Side-chain changes in a minibinder against a bacterial DUF5615 domain-containing protein

A tryptophan, set in a helix beside a histidine and near a lysine, marks the binding site on this bacterial DUF5615 domain-containing protein. The site also takes in a stretch containing two prolines, a helical phenylalanine and several polar loop residues. The binder is a 69-residue minibinder that meets it with two helices and their connecting loop. All structures and effects described here come from computational prediction, and none is measured.

Target sequence: MKVLLDHCVPQPLKNILTGHEVSHAFELGWQELHNGDLLAKAEQAFDILVTSDKNIVHQHDLSGKKLAVLVLWTNNWHELKIQSSRILLELDNLRSGDSRQMQ

Starting binder sequence: MNYYDYSLAELRRLTNEQFRLEQEVVESVDWDMASEEDEERYMRLFNRLMEIPRVLKVKRDEEEMRRRQ

Here is the predicted structure of the unmutated complex.
């Protein structure tokens, strides 16, 4: 799947999300986009957006869209590394239009 | 340091510089074998970078509001 990491997500997550085509917002010059614009651009080019911004799921309805959103519970790299198998499992279970906030 | 006192141009320059520093660490470290020291060094850079883009978005919104006046 094509996965976009928002600017608030540590870059090394790209290295552990094996089996996915992962890009980071800084690589695309999208680090300044507000959530609405980010979602619109991500919808055109990606299957999943990964972010730590919990507000995105409350602000936007993804029903009927191709894009899915996964919201991480932390942006601490050590915590994300330890739980990488959980993150991969959530990515595999996401469907078009899903918004899922991890706890 | 209060990033809200910085200009939009200064924040963009700092963001680019901090991103390059992060990339150097990311590229130099074997993340499967990363030491605690390597991870801690990355996290310090990452935490500084996180604050700057947040402030930058606020400053952009303020500039856009002024243009609409």
């Amino acid at each position: 799947m094509k996965v976009l990491l928002d600017h608030c997500v540590p870059q090394p997550l790209k290295n552990i999300l094996t089996g996915h085509e992962v890009s980071h917002a800084f690589e695309l010059g999208w680090q300044e986009l507000h959530n609405g614009d980010l979602l619109a651009k991500a919808e055109q080019a990606f299957d999943i957006l990964v972010t730590s911004d919990k507000n995105i799921v409350h602000q936007h309805d993804l029903s009927g869209k191709k894009l899915a959103v996964l919201v991480l519970w932390t942006n601490n790299w050590h915590e994300l590394k330890i739980q990488s198998s959980r993150i991969l499992l959530e990515l595999d279970n996401l469907r078009s239009g899903d918004s899922r906030q991890m706890q | 340091m209060n990033y809200y006192d910085y200009s939009l141009a200064e924040l963009r320059r700092l963001t680019n510089e901090q991103f390059r520093l992060e990339q150097e660490v990311v590229e130099s470290v074997d993340w499967d074998m990363a030491s605690e020291e390597d991870e801690e060094r990355y996290m310090r850079l990452f935490n500084r970078l996180m604050e700057i883009p947040r402030v930058l978005k606020v400053k952009r919104d303020e500039e856009e509001m002024r243009r609409r006046q």

At the outset, binder R12, F19 and V26 in the first helix reach target E32, F26, Q11 and P12, while binder W31 in the loop covers target P12 and N15. The second helix runs from target W77 and K81, across C8 to P12, and on to E32. Each round changes the parent sequence, meaning the best binder so far, and is compared with it.

Carrying Y42F, the binder is predicted to be about unchanged in binding. Y42, in the second helix, rests against target P10 and P12 and hydrogen bonds to the backbone of Q11. Phenylalanine gives up that bond but keeps both prolines and adds target W77, while binder M50 reaches target H7. The ring appears to matter more than the hydroxyl. The parent stands.

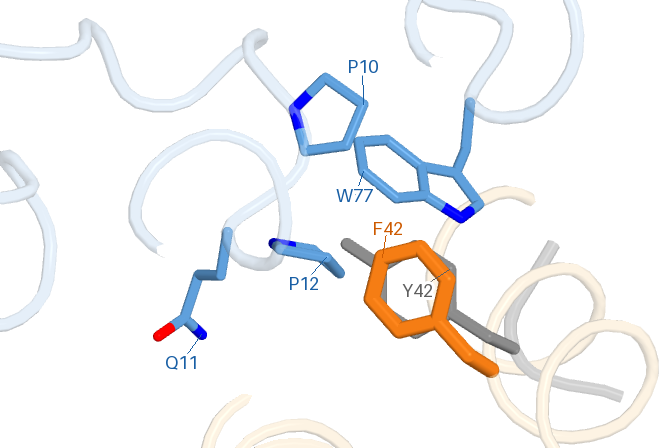
Y42F beside target P10, Q11, P12 and W77, with the old side chain in gray, the new one in orange and target residues in blue. The close-ups each come from a single predicted structure, whose polar contacts are dashed; the text goes by what most predictions agree on, which may be fewer bonds.

Our model suggests that Y42F/R60S has little effect on recognition of the target. Serine is probably too short to replace the hydrogen bond from binder R60, in the second helix, to the backbone of target E32. The variant cannot be placed reliably, however, so its contacts are unknown and the tie deserves caution. Neither change is kept.

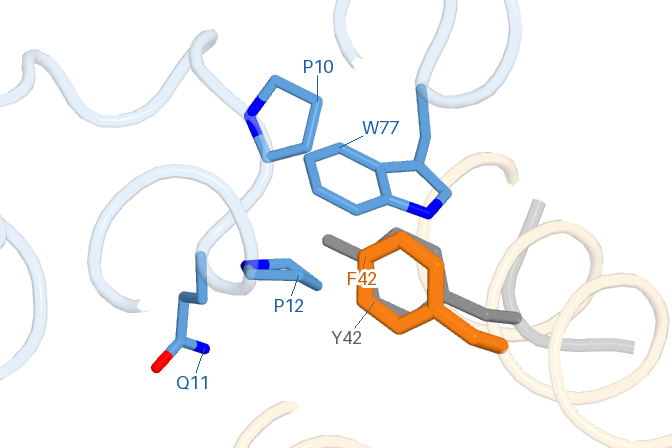
Y42F, one of the paired changes, with target P10, Q11, P12 and W77.

R60H versus the parent sequence is computed to be equivalent. Histidine loses the bond to the target E32 backbone and finds no lasting partner, while binder M50 again meets target H7. That bond seems dispensable, and the parent stays.

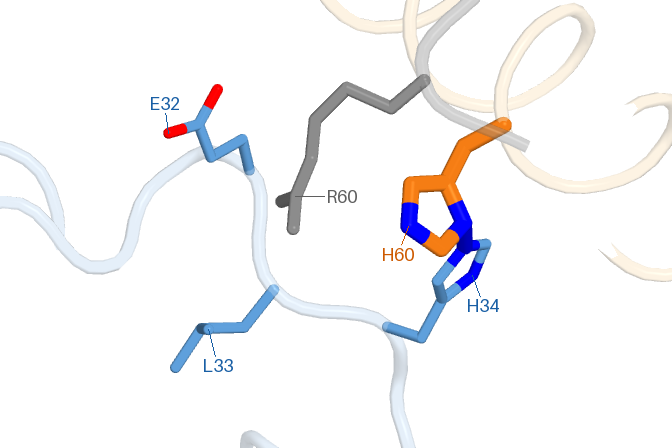
R60H near target E32, L33 and H34.

With F46L, the binder is expected to be impaired in binding. F46, in the second helix, lies against target C8, V9, P10 and N75. The leucine variant has no dependable pose, but a plausible reading is that a branched side chain cannot cover this patch as a flat ring does. F46 is retained.

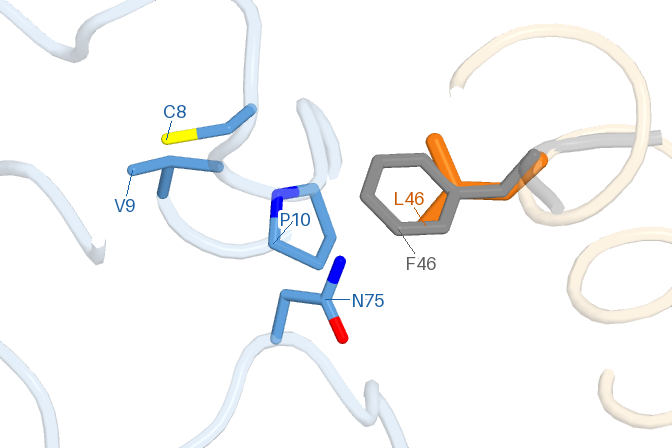
F46L with target C8, V9, P10 and N75.

The model indicates that D61E leaves recognition essentially unaffected. Neither acid holds a steady contact with the target from this second-helix position, so the extra methylene has little to act on. The change is set aside.

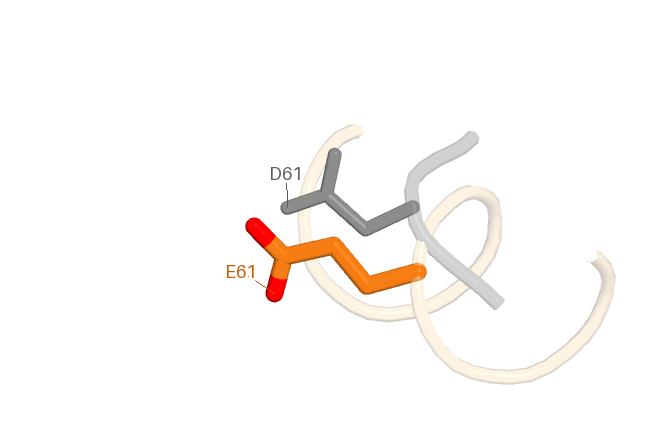
D61E, with the old binder laid onto the new pose and no target residue close enough to be drawn.

Set against the parent sequence, F19Y is predicted to be equivalent. Binder F19 touches target Q11 and F26, whereas tyrosine keeps only F26. The added hydroxyl finds no hydrogen-bond partner, and the retained aromatic contact may explain the tie. The parent is unchanged.

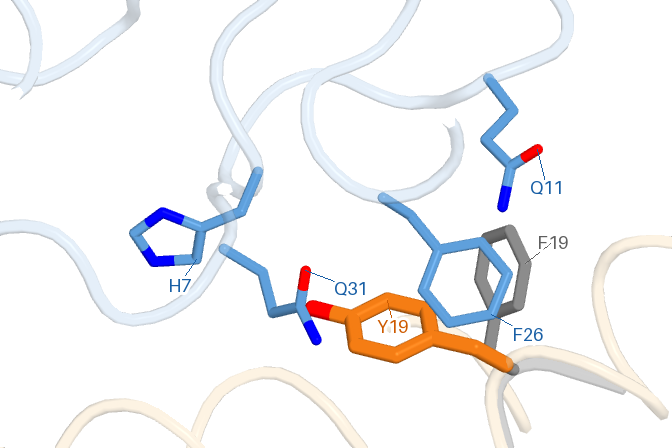
F19Y among target H7, Q11, F26 and Q31.

Carrying E22V/E40D, the binder is improved in predicted binding. Position 22, in the first helix, only grazes target Q11 as either residue. In the second helix, E40 has no steady partner, but the shorter aspartate hydrogen bonds to target H78. Binder Y42 also gains a further hydrogen bond to target Q11, and binder M50 contacts target H7. Because the changes arrive together, neither can take the credit. Both enter the parent sequence.

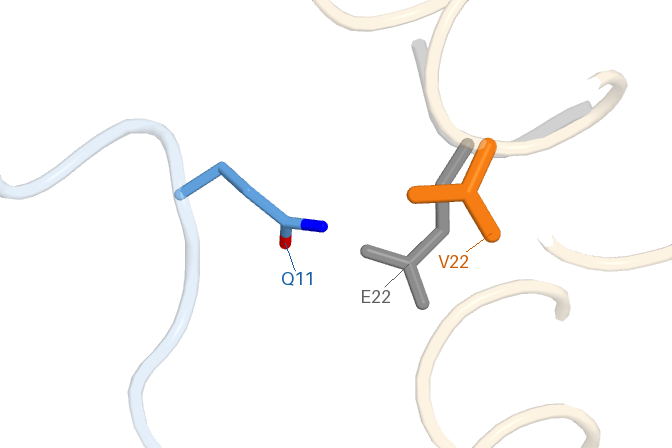
E22V, one of the paired changes, next to target Q11.

Our model suggests that Y42S severely hinders recognition. Serine removes the ring that covers target P10 and P12 and is unlikely to reach Q11 as tyrosine does. No trustworthy pose emerges. Since phenylalanine is tolerated here, loss of the ring is the likelier cause. Y42 stays.

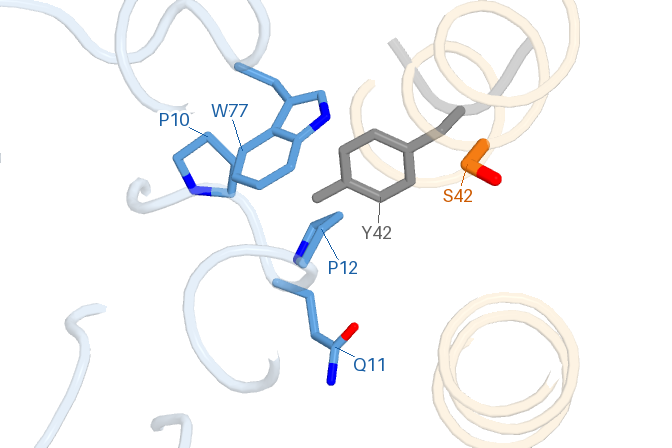
Y42S with target P10, Q11, P12 and W77.

D40R, compared with the parent sequence, is modelled as equivalent. Arginine reverses the charge, drops the hydrogen bond to target H78 and makes no steady contact of its own. This argues against that bond being the sole source of the earlier gain, though it does not establish a role for V22. D40 remains.

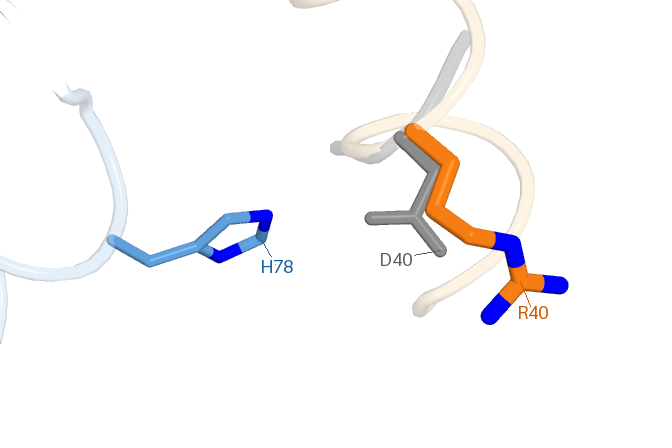
D40R beside target H78.

Bearing E39D/Y42L, the binder is predicted to be impaired in binding. Like E39 in the second helix, aspartate forms a salt bridge with target K81 and a hydrogen bond to W77, and it also touches H78. Leucine at 42 meets target P12 and W77 but loses P10 and the hydrogen bonds to Q11. Elsewhere, binder V26 shifts from target Q11 to P12, and binder L56 and D61 reach target E32 and H34, respectively. The missing ring is the more obvious suspect, although the changes are not separated. Both are discarded.

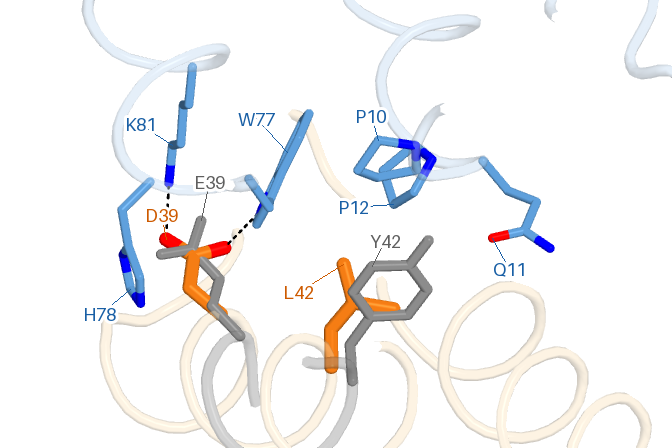
E39D/Y42L with target P10, Q11, P12, W77, H78 and K81.

According to the model, F19W enhances recognition. In the current parent, binder F19 contacts only target F26, whereas tryptophan spans Q11, H24 and F26. The broader indole probably covers surface that phenylalanine and tyrosine leave open. Binder T15 also settles against target F26, binder L56 meets target E32, and binder R60 hydrogen bonds to target H34. W19 is carried forward.

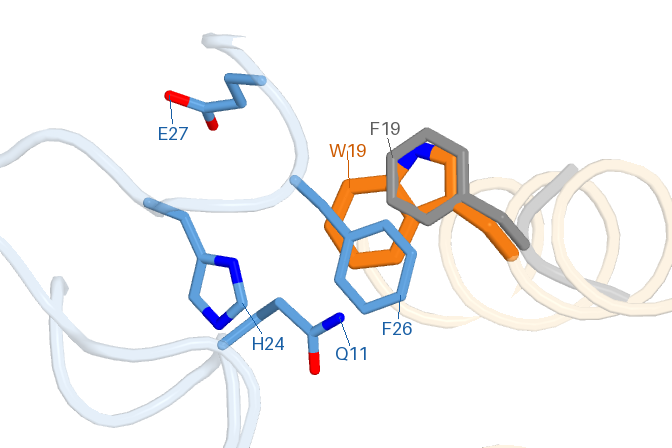
F19W among target Q11, H24, F26 and E27.

E39F/Y42K versus the parent sequence is computed to be far weaker. Phenylalanine cannot reproduce the salt bridge from binder E39 to target K81 or its hydrogen bond to W77. Lysine brings a charge to where the Y42 ring lies against target P10, P12 and W77. Either could be costly, and without a reliable pose or separate variants the loss cannot be apportioned. The parent is retained.

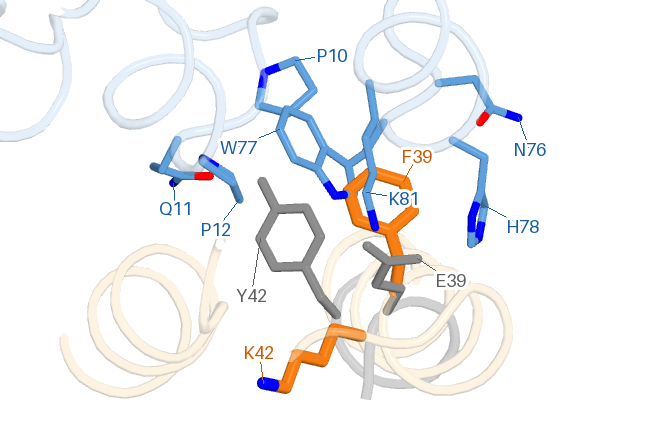
E39F/Y42K, laid onto the earlier design's pose, with target P10, Q11, P12, N76, W77, H78 and K81.

Carrying F46A, the binder is expected to bind less well. F46 now touches target V9, P10 and N75, and alanine holds none of them, probably leaving a gap. Binder Q23 and E39 gain hydrogen bonds to target Q11 and H78, respectively, but other contacts slip, including that of binder W19 with target H24. The change is dropped.

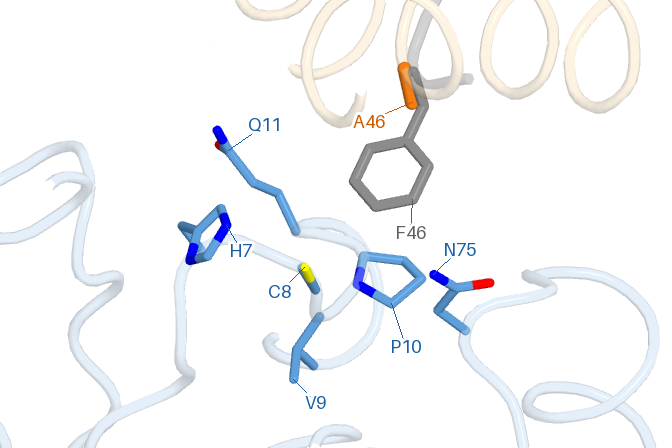
F46A with target H7, C8, V9, P10, Q11 and N75.

Our model suggests that F46T strongly hinders recognition. Threonine is small, polar and beta-branched, which likely suits neither the binder helix nor the nonpolar surface of target V9 and P10. The complex cannot be modelled with confidence, so no contacts explain why the penalty exceeds that of alanine. F46 stays.

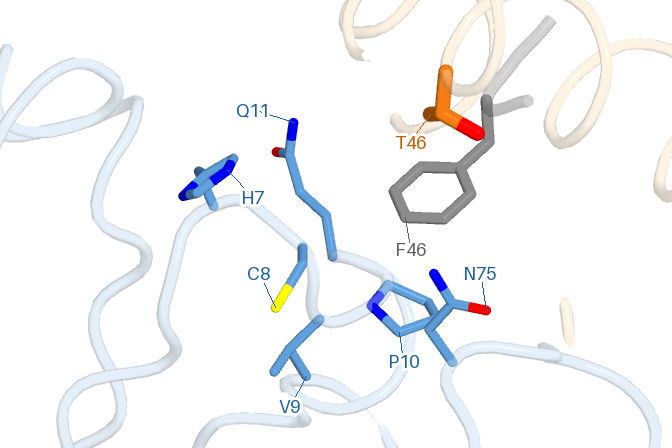
F46T with target H7, C8, V9, P10, Q11 and N75.

Y42F, measured against the updated parent sequence only by prediction, is equivalent. The ring still lies against target P10, P12 and W77, although the hydrogen bonds to Q11 disappear. Binder V26 and F46 add contacts with target P12 and Q11, respectively, while binder R60 loses its hydrogen bond to target H34. The hydroxyl again looks optional, and the parent keeps Y42.

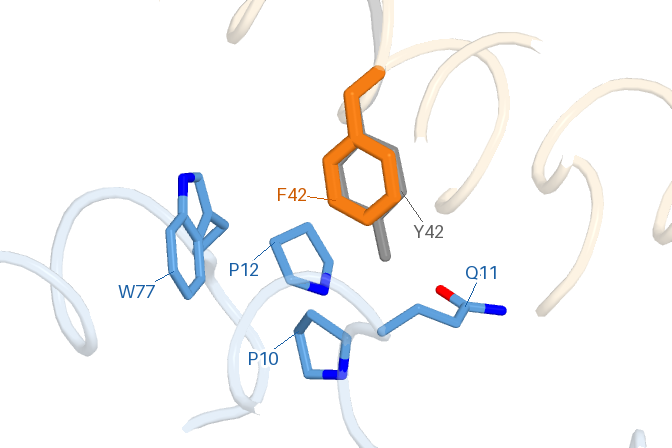
Y42F beside target P10, Q11, P12 and W77.

With Y42L/D61N, the binder is greatly impaired in predicted binding and has no well-defined pose. Leucine removes the aromatic ring from the target prolines, while asparagine neutralizes binder D61, which only brushes target H34. The pattern at position 42 points toward the leucine, but D61N is not tested alone and may contribute. Neither is adopted.

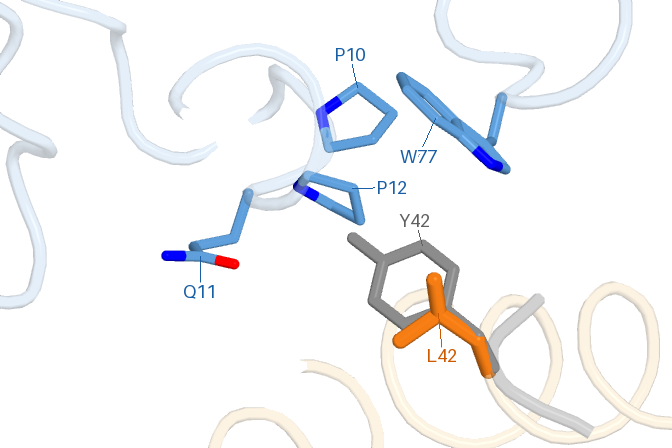
Y42L, one of the paired changes, with target P10, Q11, P12 and W77.

The model indicates that F46W hinders recognition. Tryptophan keeps target V9 and P10 and gains C8, but loses N75. Binder Q23 and M50 pick up contacts, while binder R12, V26 and D40 lose contacts with target E32, Q11 and H78, respectively. The larger ring may push the binder out of register. Since smaller side chains also fare worse, this spot appears to select for shape as well as hydrophobicity. F46 is kept.

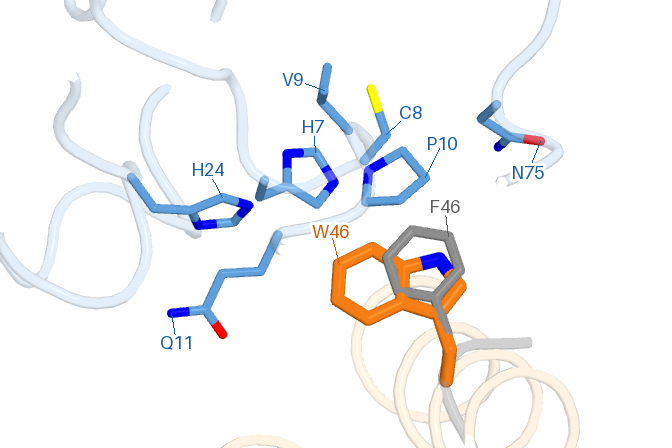
F46W with target H7, C8, V9, P10, Q11, H24 and N75.

V26A versus the parent sequence is predicted to be weaker. Binder V26, in the first helix, sits snugly against target Q11, which alanine scarcely reaches. Binder Y42 gains contact with Q11, but binder F46 loses target N75. The valine methyl groups probably provide useful filling, and V26 remains.

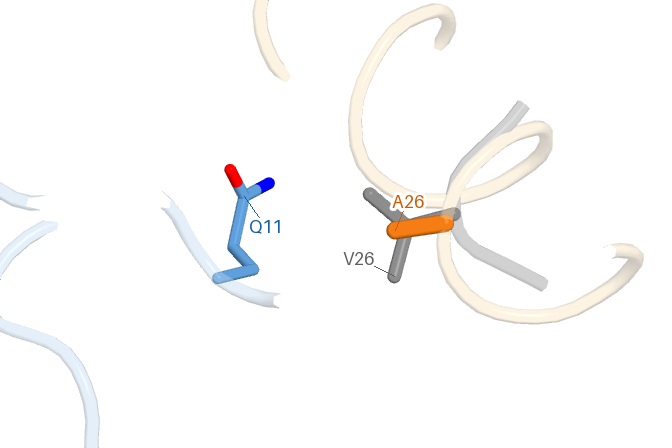
V26A next to target Q11.

Carrying P53H, the binder is greatly improved in predicted binding. P53, within the second helix, touches only target H7. Histidine lies against target H7, F26 and Q31 and hydrogen bonds to the Q31 backbone, a role suited to a ring that is both flat and polar. Binder K57 gains a hydrogen bond to target H7 and binder Q23 one to target Q11, although binder R60 loses its salt bridge to target E32 and its hydrogen bond to H34. Removing proline may also relieve strain in the helix. H53 joins the parent sequence.

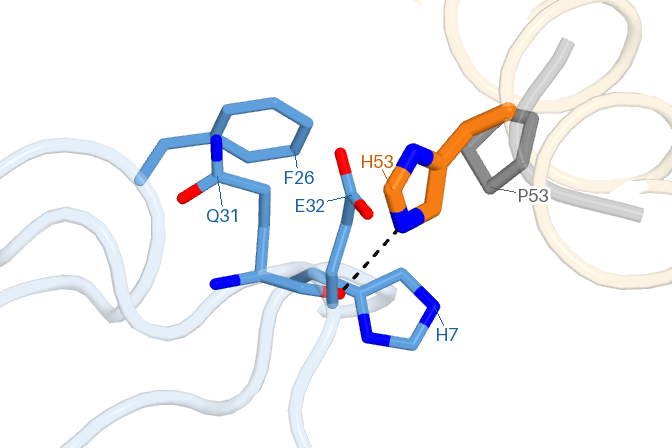
P53H among target H7, F26, Q31 and E32.

The best design overall carries F19W/E22V/E40D/P53H. Its interface is modelled with confidence, and it is predicted to bind far better than the starting binder.

Final binder sequence: MNYYDYSLAELRRLTNEQWRLVQEVVESVDWDMASEEDEDRYMRLFNRLMEIHRVLKVKRDEEEMRRRQ

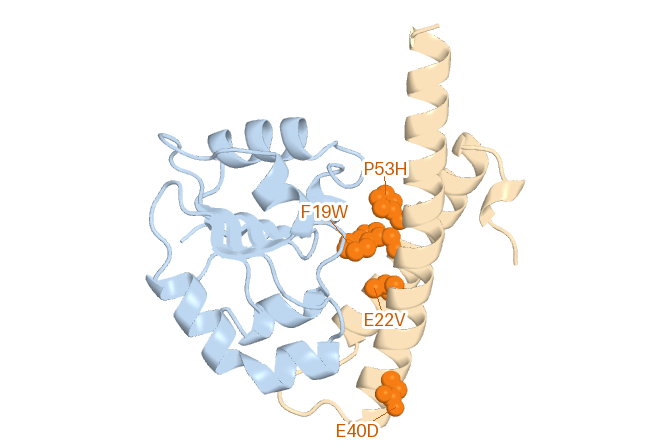
The whole final complex, with the target in pale blue, the binder in pale orange and side chains that differ from the start as orange spheres.

For this target, the predictions favor well-fitted rings at four binder positions. Position 42 calls for tyrosine or phenylalanine over target P10 and P12, and position 46 for phenylalanine against V9 and P10. Position 19 does best with tryptophan across target Q11, H24 and F26, and position 53 with histidine among H7, F26 and Q31. Binder V26 supplies supporting bulk at target Q11. An acid at binder position 39 complements target W77 and K81, although its importance is not isolated, and V22 and D40 are favored only as a pair. Binder positions 40, 60 and 61 tolerate the single polar replacements tried. The predictions argue against nonaromatic residues at 42, smaller or larger side chains at 46, alanine at 26 and leaving proline at 53.